The nanobody described here covers a long loop and parts of the flanking helices on the calponin-homology domain of human leucine-rich repeat and calponin homology domain-containing protein 4. This surface offers exposed backbone, hydrophobic side chains and several basic residues. All structures are computer models, and the effects on binding are predicted from them rather than measured.

Target sequence: VPDEKDLMTQLRQVLESRLQRPLPEDLAEALASGVILCQLANQLRPRSVPFIHVPSPAVPKLSALKARKNVESFLEACRKMGVPEADLCSPSDLLQGTARGLRTALEAVKRVGG

Starting nanobody: EVQLVESGGGLVQPGGSLRLSCAASGFTFSDYDMSWVRQAPGKGLEWIGTIDDDGEKDYNPSLKSLVTISRDNSKNTLYLQMNSLRAEDTATYYCAADSGGYSEYDGGLKVYWGQGTTVTVSS

Folding the sequences together gives this model.
């Protein structure tokens, strides 16, 4: 069984390198809004995610609906980058931070050659 | 010029109902997420709920059973229905419009606020 700790470490390294900033200690929680993942997709291929939902002063916490829209946009970007359907997780996997969600993000990076 | 004008506030007895309206102009109303936010005297802002450009609704869980948000894109108007009002619902109620996010290429999040309408729940 793959070590989830190793997947988390790999993903953190890729994200921090690609986005050129440090990420919070609880990476699964940080990814749950989908914002970071959408930003990764656009770094890998510009314009892959045309619109990223973020909190605002009027709506200071990103809603579950908006978070789901973000992760769905990320998965569609992964599909267009050539990640096979068999390697794509569900939106729930990304929202919950499962090992399968972590693997999907890493697969997108590998496919772009990054 | 962007304008958001709330109306429908006033004095209401406990247990009563009230419908607030927000008339919008100066932007493409149907493209924006619309929210209601309130501020009780001496308190911070409390998000009530949001209805997005697709008509999907999200509510503050503590208020969900008491409020209904709706929009009429043909009239550029946002509505808040409040039922079973209590003294703690006394507040200034604000309408807000926001782009909901950003495009990497079109600039940042845009947010507009109304002036507010006051609701007082008292005997």
């Amino acid at each position: 069984v793959p070590d989830e700790k190793d997947l988390m470490t790999q993903l953190r390294q890729v994200l921090e390198s690609r986005l050129q900033r440090p990420l919070p200690e609880d990476l699964a929680e940080a990814l749950a809004s989908g914002v970071i993942l959408c930003q990764l997709a656009n770094q890998l291929r510009p314009r892959s995610v045309p619109f990223i939902h973020v909190p605002s002063p009027a709506v200071p916490k990103l809603s579950a609906l908006k978070a789901r829209k973000n992760v769905e946009s990320f998965l569609e970007a992964c599909r267009k980058m050539g990640v096979p359907e068999a390697d794509l997780c569900s939106p729930s996997d990304l929202l919950q931070g499962t090992a399968r969600g972590l693997r999907t993000a890493l697969e997108a990076v590998k496919r772009v050659g990054g | 010029e962007v304008q958001l004008v709330e109306s429908g506030g006033g004095l209401v007895q406990p247990g009563g109902s009230l419908r607030l309206s927000c008339a919008a102009s100066g932007f493409t109303f149907s493209d924006y997420d619309m929210s209601w936010v309130r501020q009780a005297p001496g308190k911070g802002l409390e998000w009530i709920g949001t209805i997005d450009d697709d008509g999907e609704k999200d509510y503050n869980p503590s208020l969900k059973s008491l409020v209904t948000i709706s929009r009429d894109n043909s009239k550029n108007t946002l509505y808040l229905q409040m039922n079973s009002l209590r003294a703690e619902d006394t507040a200034t109620y604000y309408c807000a419009a926001d782009s909901g996010g950003y495009s990497e290429y079109d600039g940042g999040l845009k947010v507009y606020w109304g002036q507010g309408t006051t609701v007082t729940v008292s005997s």

Residues are numbered sequentially along each chain, not by an antibody scheme. At the outset, CDR3 follows the target loop from R47 to S56, framework residues cover target P57 to V59, and acidic residues in CDR1 and CDR2 meet target K66 and K69. Each mutant is made from and compared with the best design so far, called the reference.

The first mutant, D54E, lengthens a CDR2 aspartate that forms a salt bridge with target K69. Predicted binding is essentially unchanged. The glutamate makes the same bridge, so its extra reach apparently adds little in this setting, and the starting design remains the reference.

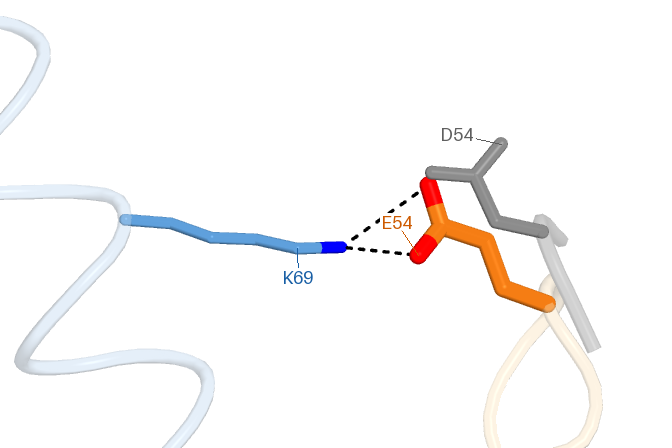
D54E beside target K69, with the old side chain in gray, the new one in orange and target residues in blue. Throughout, dashed lines are the polar contacts of just the one model drawn; a bond that most other predictions lack is treated as absent in the text.

E56D/Y102G/S103T alters the binder residues that touch target L65, lie along target I52 and V54, and hydrogen-bond to the target P50 backbone, respectively. The tyrosine also bonds to target Q39 and pairs backbones with I52. The result is a large predicted loss, and the nanobody cannot be placed reliably. Exchanging the ring for a flexible glycine is a plausible cause, although the three changes are not separated.

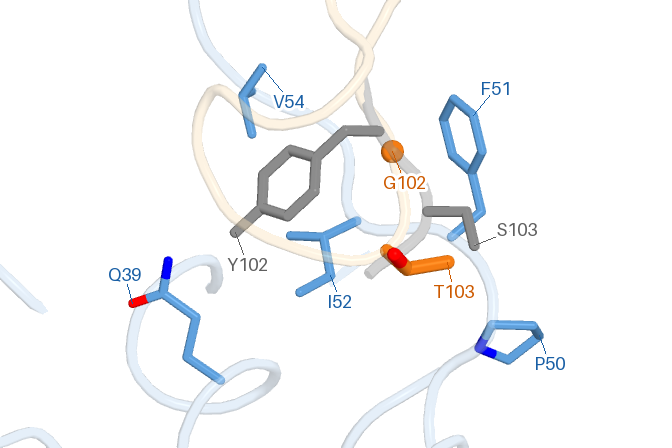
Y102G/S103T with target Q39, P50, F51, I52 and V54.

E104H replaces a CDR3 glutamate that rests against target N42 and hydrogen-bonds to it. The modelled interaction gets weaker. Histidine lies against target R47 instead, and probably compensates poorly for the lost bond and the removal of a negative charge near an arginine.

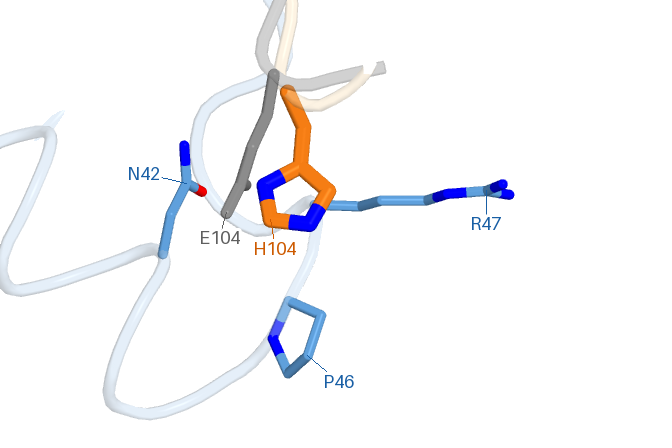
E104H with target N42, P46 and R47.

In D52F, a CDR2 aspartate paired with target K69 becomes aromatic. The predicted effect is neutral. The ring meets target V59 and S63, but binder positions 52 and 54 lose their bridges to K69, suggesting that new nonpolar contact roughly offsets lost charge pairing.

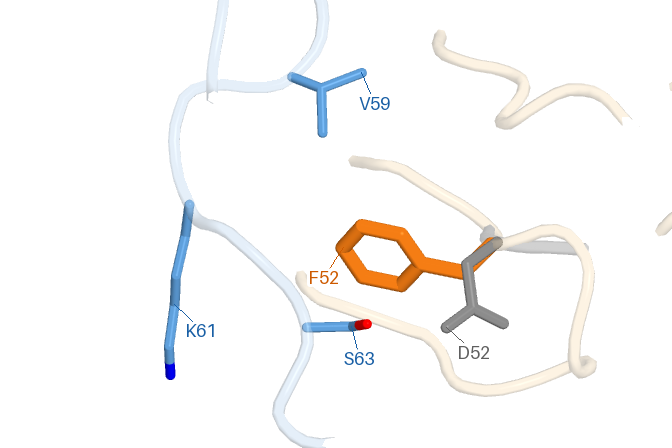
D52F near target V59, K61 and S63, with the old binder superposed on the new pose.

D58N removes the charge from a CDR2 residue lying against target S63. This mutant is neither a better nor a poorer predicted binder. The asparagine only grazes S63, while binder S35 and W47 gain contacts with target A58, to no evident net benefit.

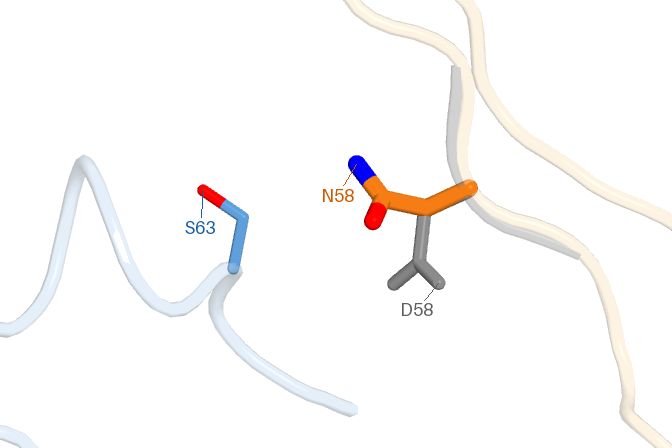
D58N beside target S63, with the old binder superposed on the new pose.

D52F/D58N/Y105D combines the two preceding changes, at the contacts with target K69 and S63, with replacement of a CDR3 tyrosine that leans on target R47 and bonds to its backbone. The modelled interface improves, and this mutant becomes the reference. Binder D105 forms a salt bridge with R47, F52 settles among target V59, L62, S63 and K66, and N58 bonds to the target K61 backbone. Binder D53 also gains a bridge to K66. Since the CDR2 changes are individually neutral, the gain may come from the charge pair with R47 or from the combination.

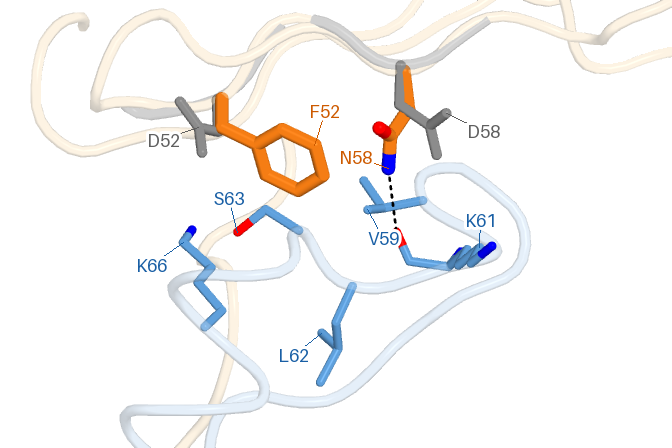
D52F/D58N with target V59, K61, L62, S63 and K66, the old binder overlaid on the new pose.

G100L adds a side chain to a CDR3 glycine whose backbone pairs with that of target V54. The mutant is a much poorer predicted binder. A backbone bond to target H53 replaces the pairing, and binder Y102 loses its bond to target Q39 and its packing against I52. There is probably too little room for leucine where the chains run so close.

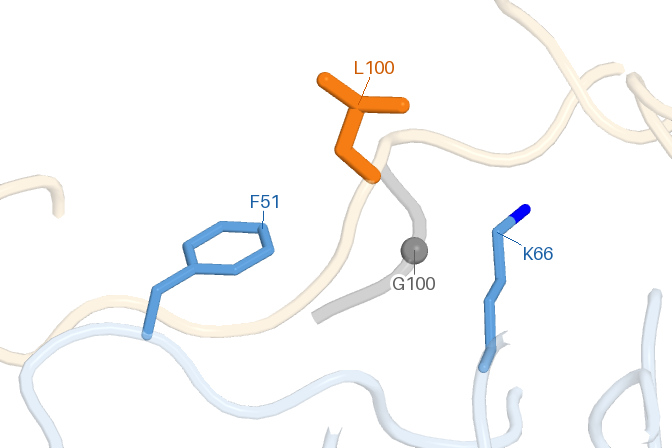
G100L with target F51 and K66.

L109F enlarges a CDR3 leucine that sits against target V54 and S56. The predicted effect is negative. Phenylalanine keeps these partners and also reaches target P57, so the contacts do not explain the loss.

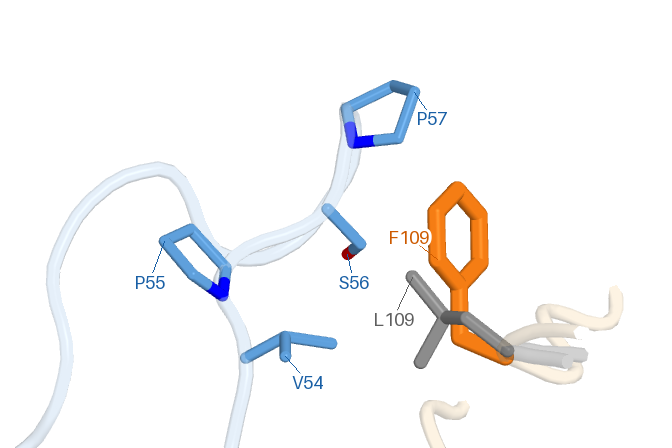
L109F against target V54, P55, S56 and P57.

D98R/Y102H/S103R changes an aspartate that bonds to target S56 and touches V59, the tyrosine engaging target Q39, I52 and V54, and a serine that now only brushes target P50 and F51. The modelled interface deteriorates sharply, leaving no dependable binding arrangement. Bulky, positive arginines may suit this basic surface badly, but the loss of binder Y102 could equally be responsible.

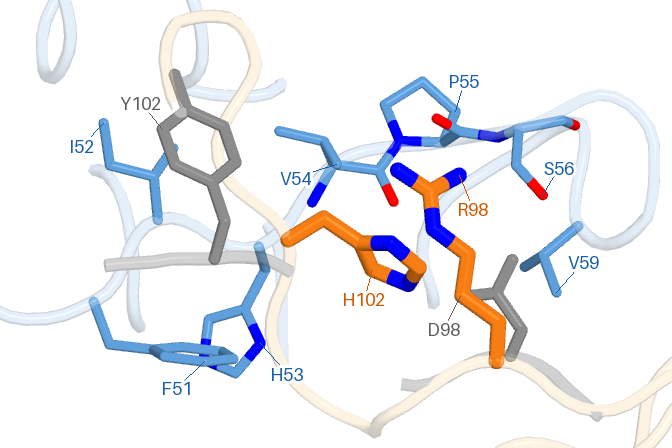
D98R/Y102H with target F51 to S56 and V59, the mutant superposed on the earlier design's pose.

S99V puts a branched side chain on a CDR3 position in marginal contact with target F51. A predicted loss follows. Valine meets F51 more fully, but packing is lost between binder F52 and target K66 and between binder E104 and target R47. The local contact may come at the expense of the wider fit.

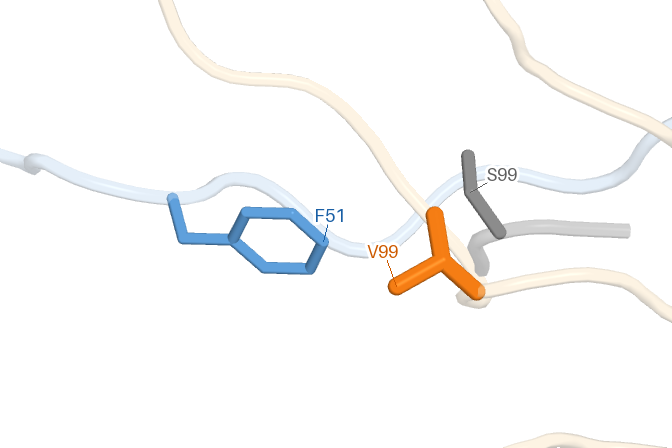
S99V beside target F51.

D54E now recurs in a reference where the aspartate lies against target L65. The modelled interaction gets stronger, and the change is carried forward. Glutamate retains L65 while adding a hydrogen bond to target S63 and a salt bridge to K66. In the starting design it only preserved its bridge to K69, so the value of the longer side chain appears to depend on its surroundings.

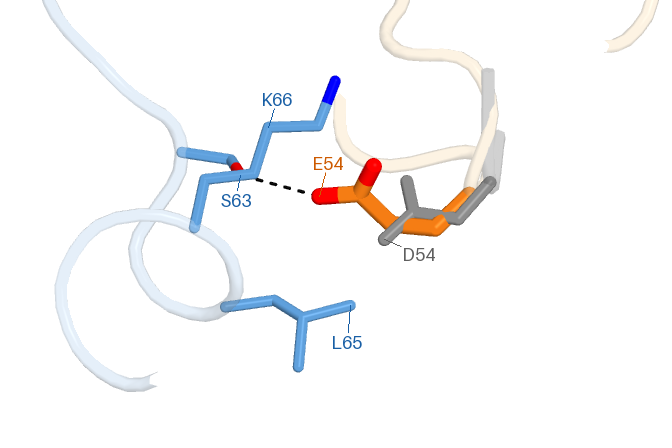
D54E with target S63, L65 and K66.

F52D/N58D/S103T removes the ring seated among target V59, L62, S63 and K66, and alters residues that skim target K61 to S63 and target P50 and F51. This is a poorer predicted binder. Binder D52 bridges to K66 but gives up the ring's other partners, while binder S35 and W47 lose their bonds to the target A58 backbone. The other two new residues make little contact, which points to the missing ring without isolating it.

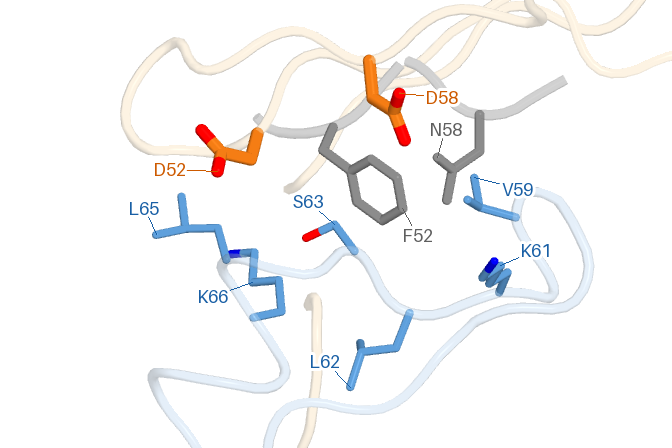
F52D/N58D with target V59, K61, L62, S63, L65 and K66.

N58D/D105Y/G107D affects the asparagine near target K61 to S63, the aspartate paired with target R47, and a glycine with no consistent partner. The modelled interaction weakens. The restored tyrosine touches and hydrogen-bonds to R47 without a salt bridge, and the new aspartates scarcely engage the target. This is consistent with a preference for an acid at binder position 105, though the other changes may contribute.

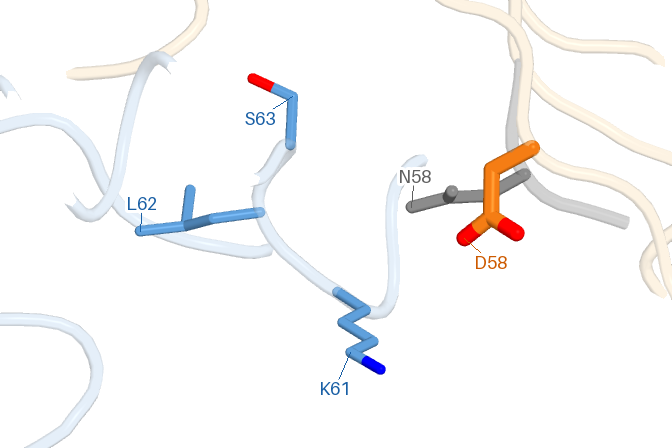
N58D near target K61, L62 and S63.

D33W exchanges a CDR1 aspartate, salt-bridged to target K66, for tryptophan. It brings a predicted gain and becomes the reference. The indole contacts target H53, V59, L62 and K66, and binder E54 gains a bridge to target K69. Because CDR2 acids still pair with K66, the ring probably buries nonpolar surface at little electrostatic cost.

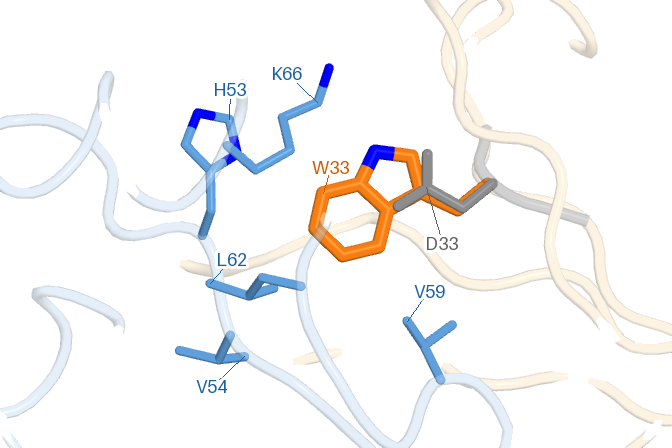
D33W among target H53, V54, V59, L62 and K66.

S35M/D53Q/E56M replaces a CDR1 serine bonded to the target A58 backbone and two acids bridged to target K66, of which the glutamate also contacts target S63 and L65. The predicted effect is strongly negative. The nanobody adopts a different pose, with M35 at target S56 and P57, Q53 at target Q39, and M56 at target P50 and I52. Crowding near A58, lost charge pairing or both may disfavor the former arrangement.

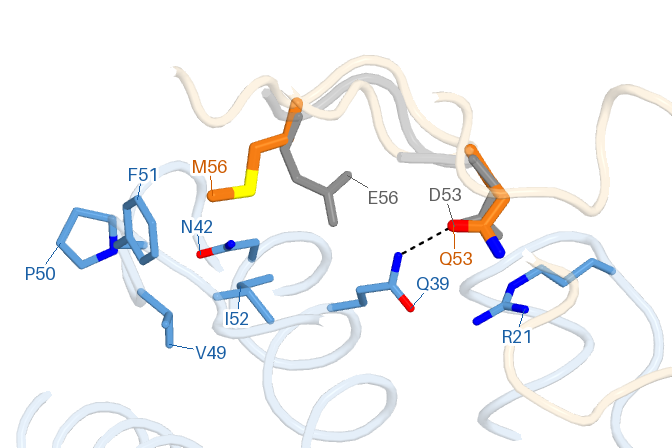
D53Q/E56M with target R21, Q39, N42 and V49 to I52, the old binder overlaid on the new pose.

S35N/T50S/F52Y alters the same serine, a threonine against target V59, and the ring spanning target V59, L62, S63 and K66. The modelled interaction gets much weaker. Binder N35 touches target A58 without the hydrogen bond, S50 hardly reaches V59, and Y52 has no stable partner. Binder W47 and N58 also lose their bonds to the target backbone. This region seems to require a close fit, although no single change can be blamed.

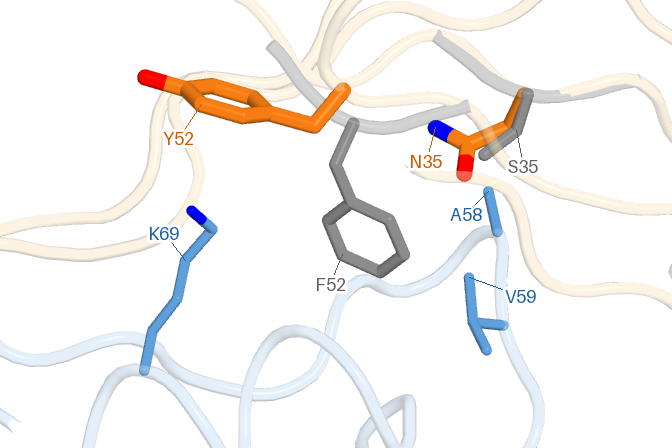
S35N/F52Y with target A58, V59 and K69, the old binder overlaid on the new pose.

S35D changes only the serine that touches target A58 and bonds to its backbone. The predicted loss is large. Aspartate stays against A58 but makes no hydrogen bond, and binder E56 loses its bridge to target K66. A small, neutral hydroxyl probably fits where a charge or extra bulk does not, in keeping with the methionine and asparagine mutants.

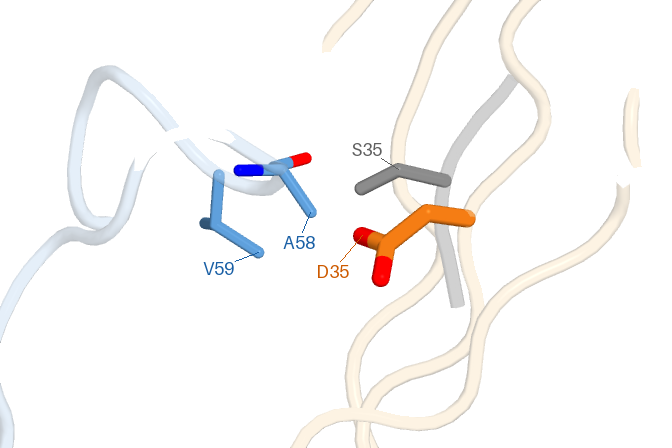
S35D beside target A58 and V59.

N58S shortens the asparagine that now bonds to the backbone of target K61 and L62. Predicted binding stays about the same, and the reference is retained. Serine makes no lasting contact, which suggests that these bonds contribute little overall.

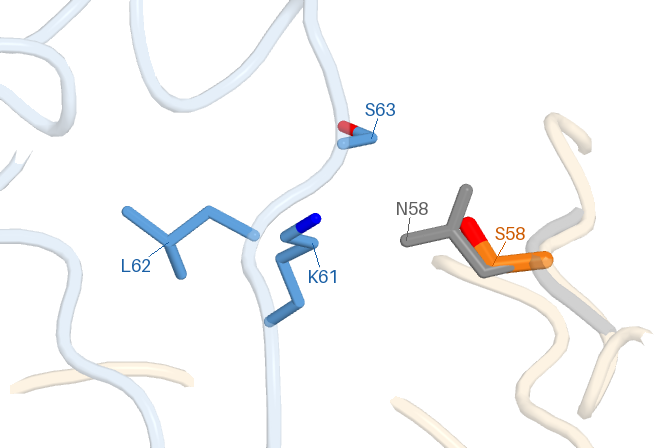
N58S near target K61, L62 and S63.

The best design is therefore D33W/D52F/D54E/D58N/Y105D, a far better predicted binder than the starting nanobody, with a confidently modelled interface.

Final sequence: EVQLVESGGGLVQPGGSLRLSCAASGFTFSDYWMSWVRQAPGKGLEWIGTIFDEGEKNYNPSLKSLVTISRDNSKNTLYLQMNSLRAEDTATYYCAADSGGYSEDDGGLKVYWGQGTTVTVSS

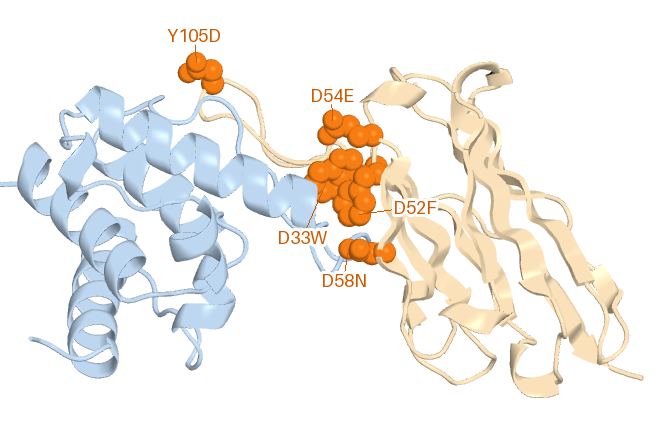
The final complex, with the target in pale blue, the binder in pale orange and side chains that differ from the start as orange spheres.

For this target, the predictions favor aromatic side chains over target V59 and L62, supplied by binder W33 and F52, with acids nearby. Binder D53, E54 and E56 pair with target K66, E54 also reaches K69, and D105 meets target R47 at the other end of the site. Along the loop they favor a small hydroxyl at binder position 35 for the target A58 backbone, glycine at 100 against target V54, and probably tyrosine at 102, whose replacement is tested only alongside other changes. Binder S99, E104 and L109 are each preferred to the alternative tried, whereas position 58 is tolerant. The models argue against bulk or charge where the binder closely approaches the target backbone, and against giving up an acid's contacts without gaining substantial packing in return.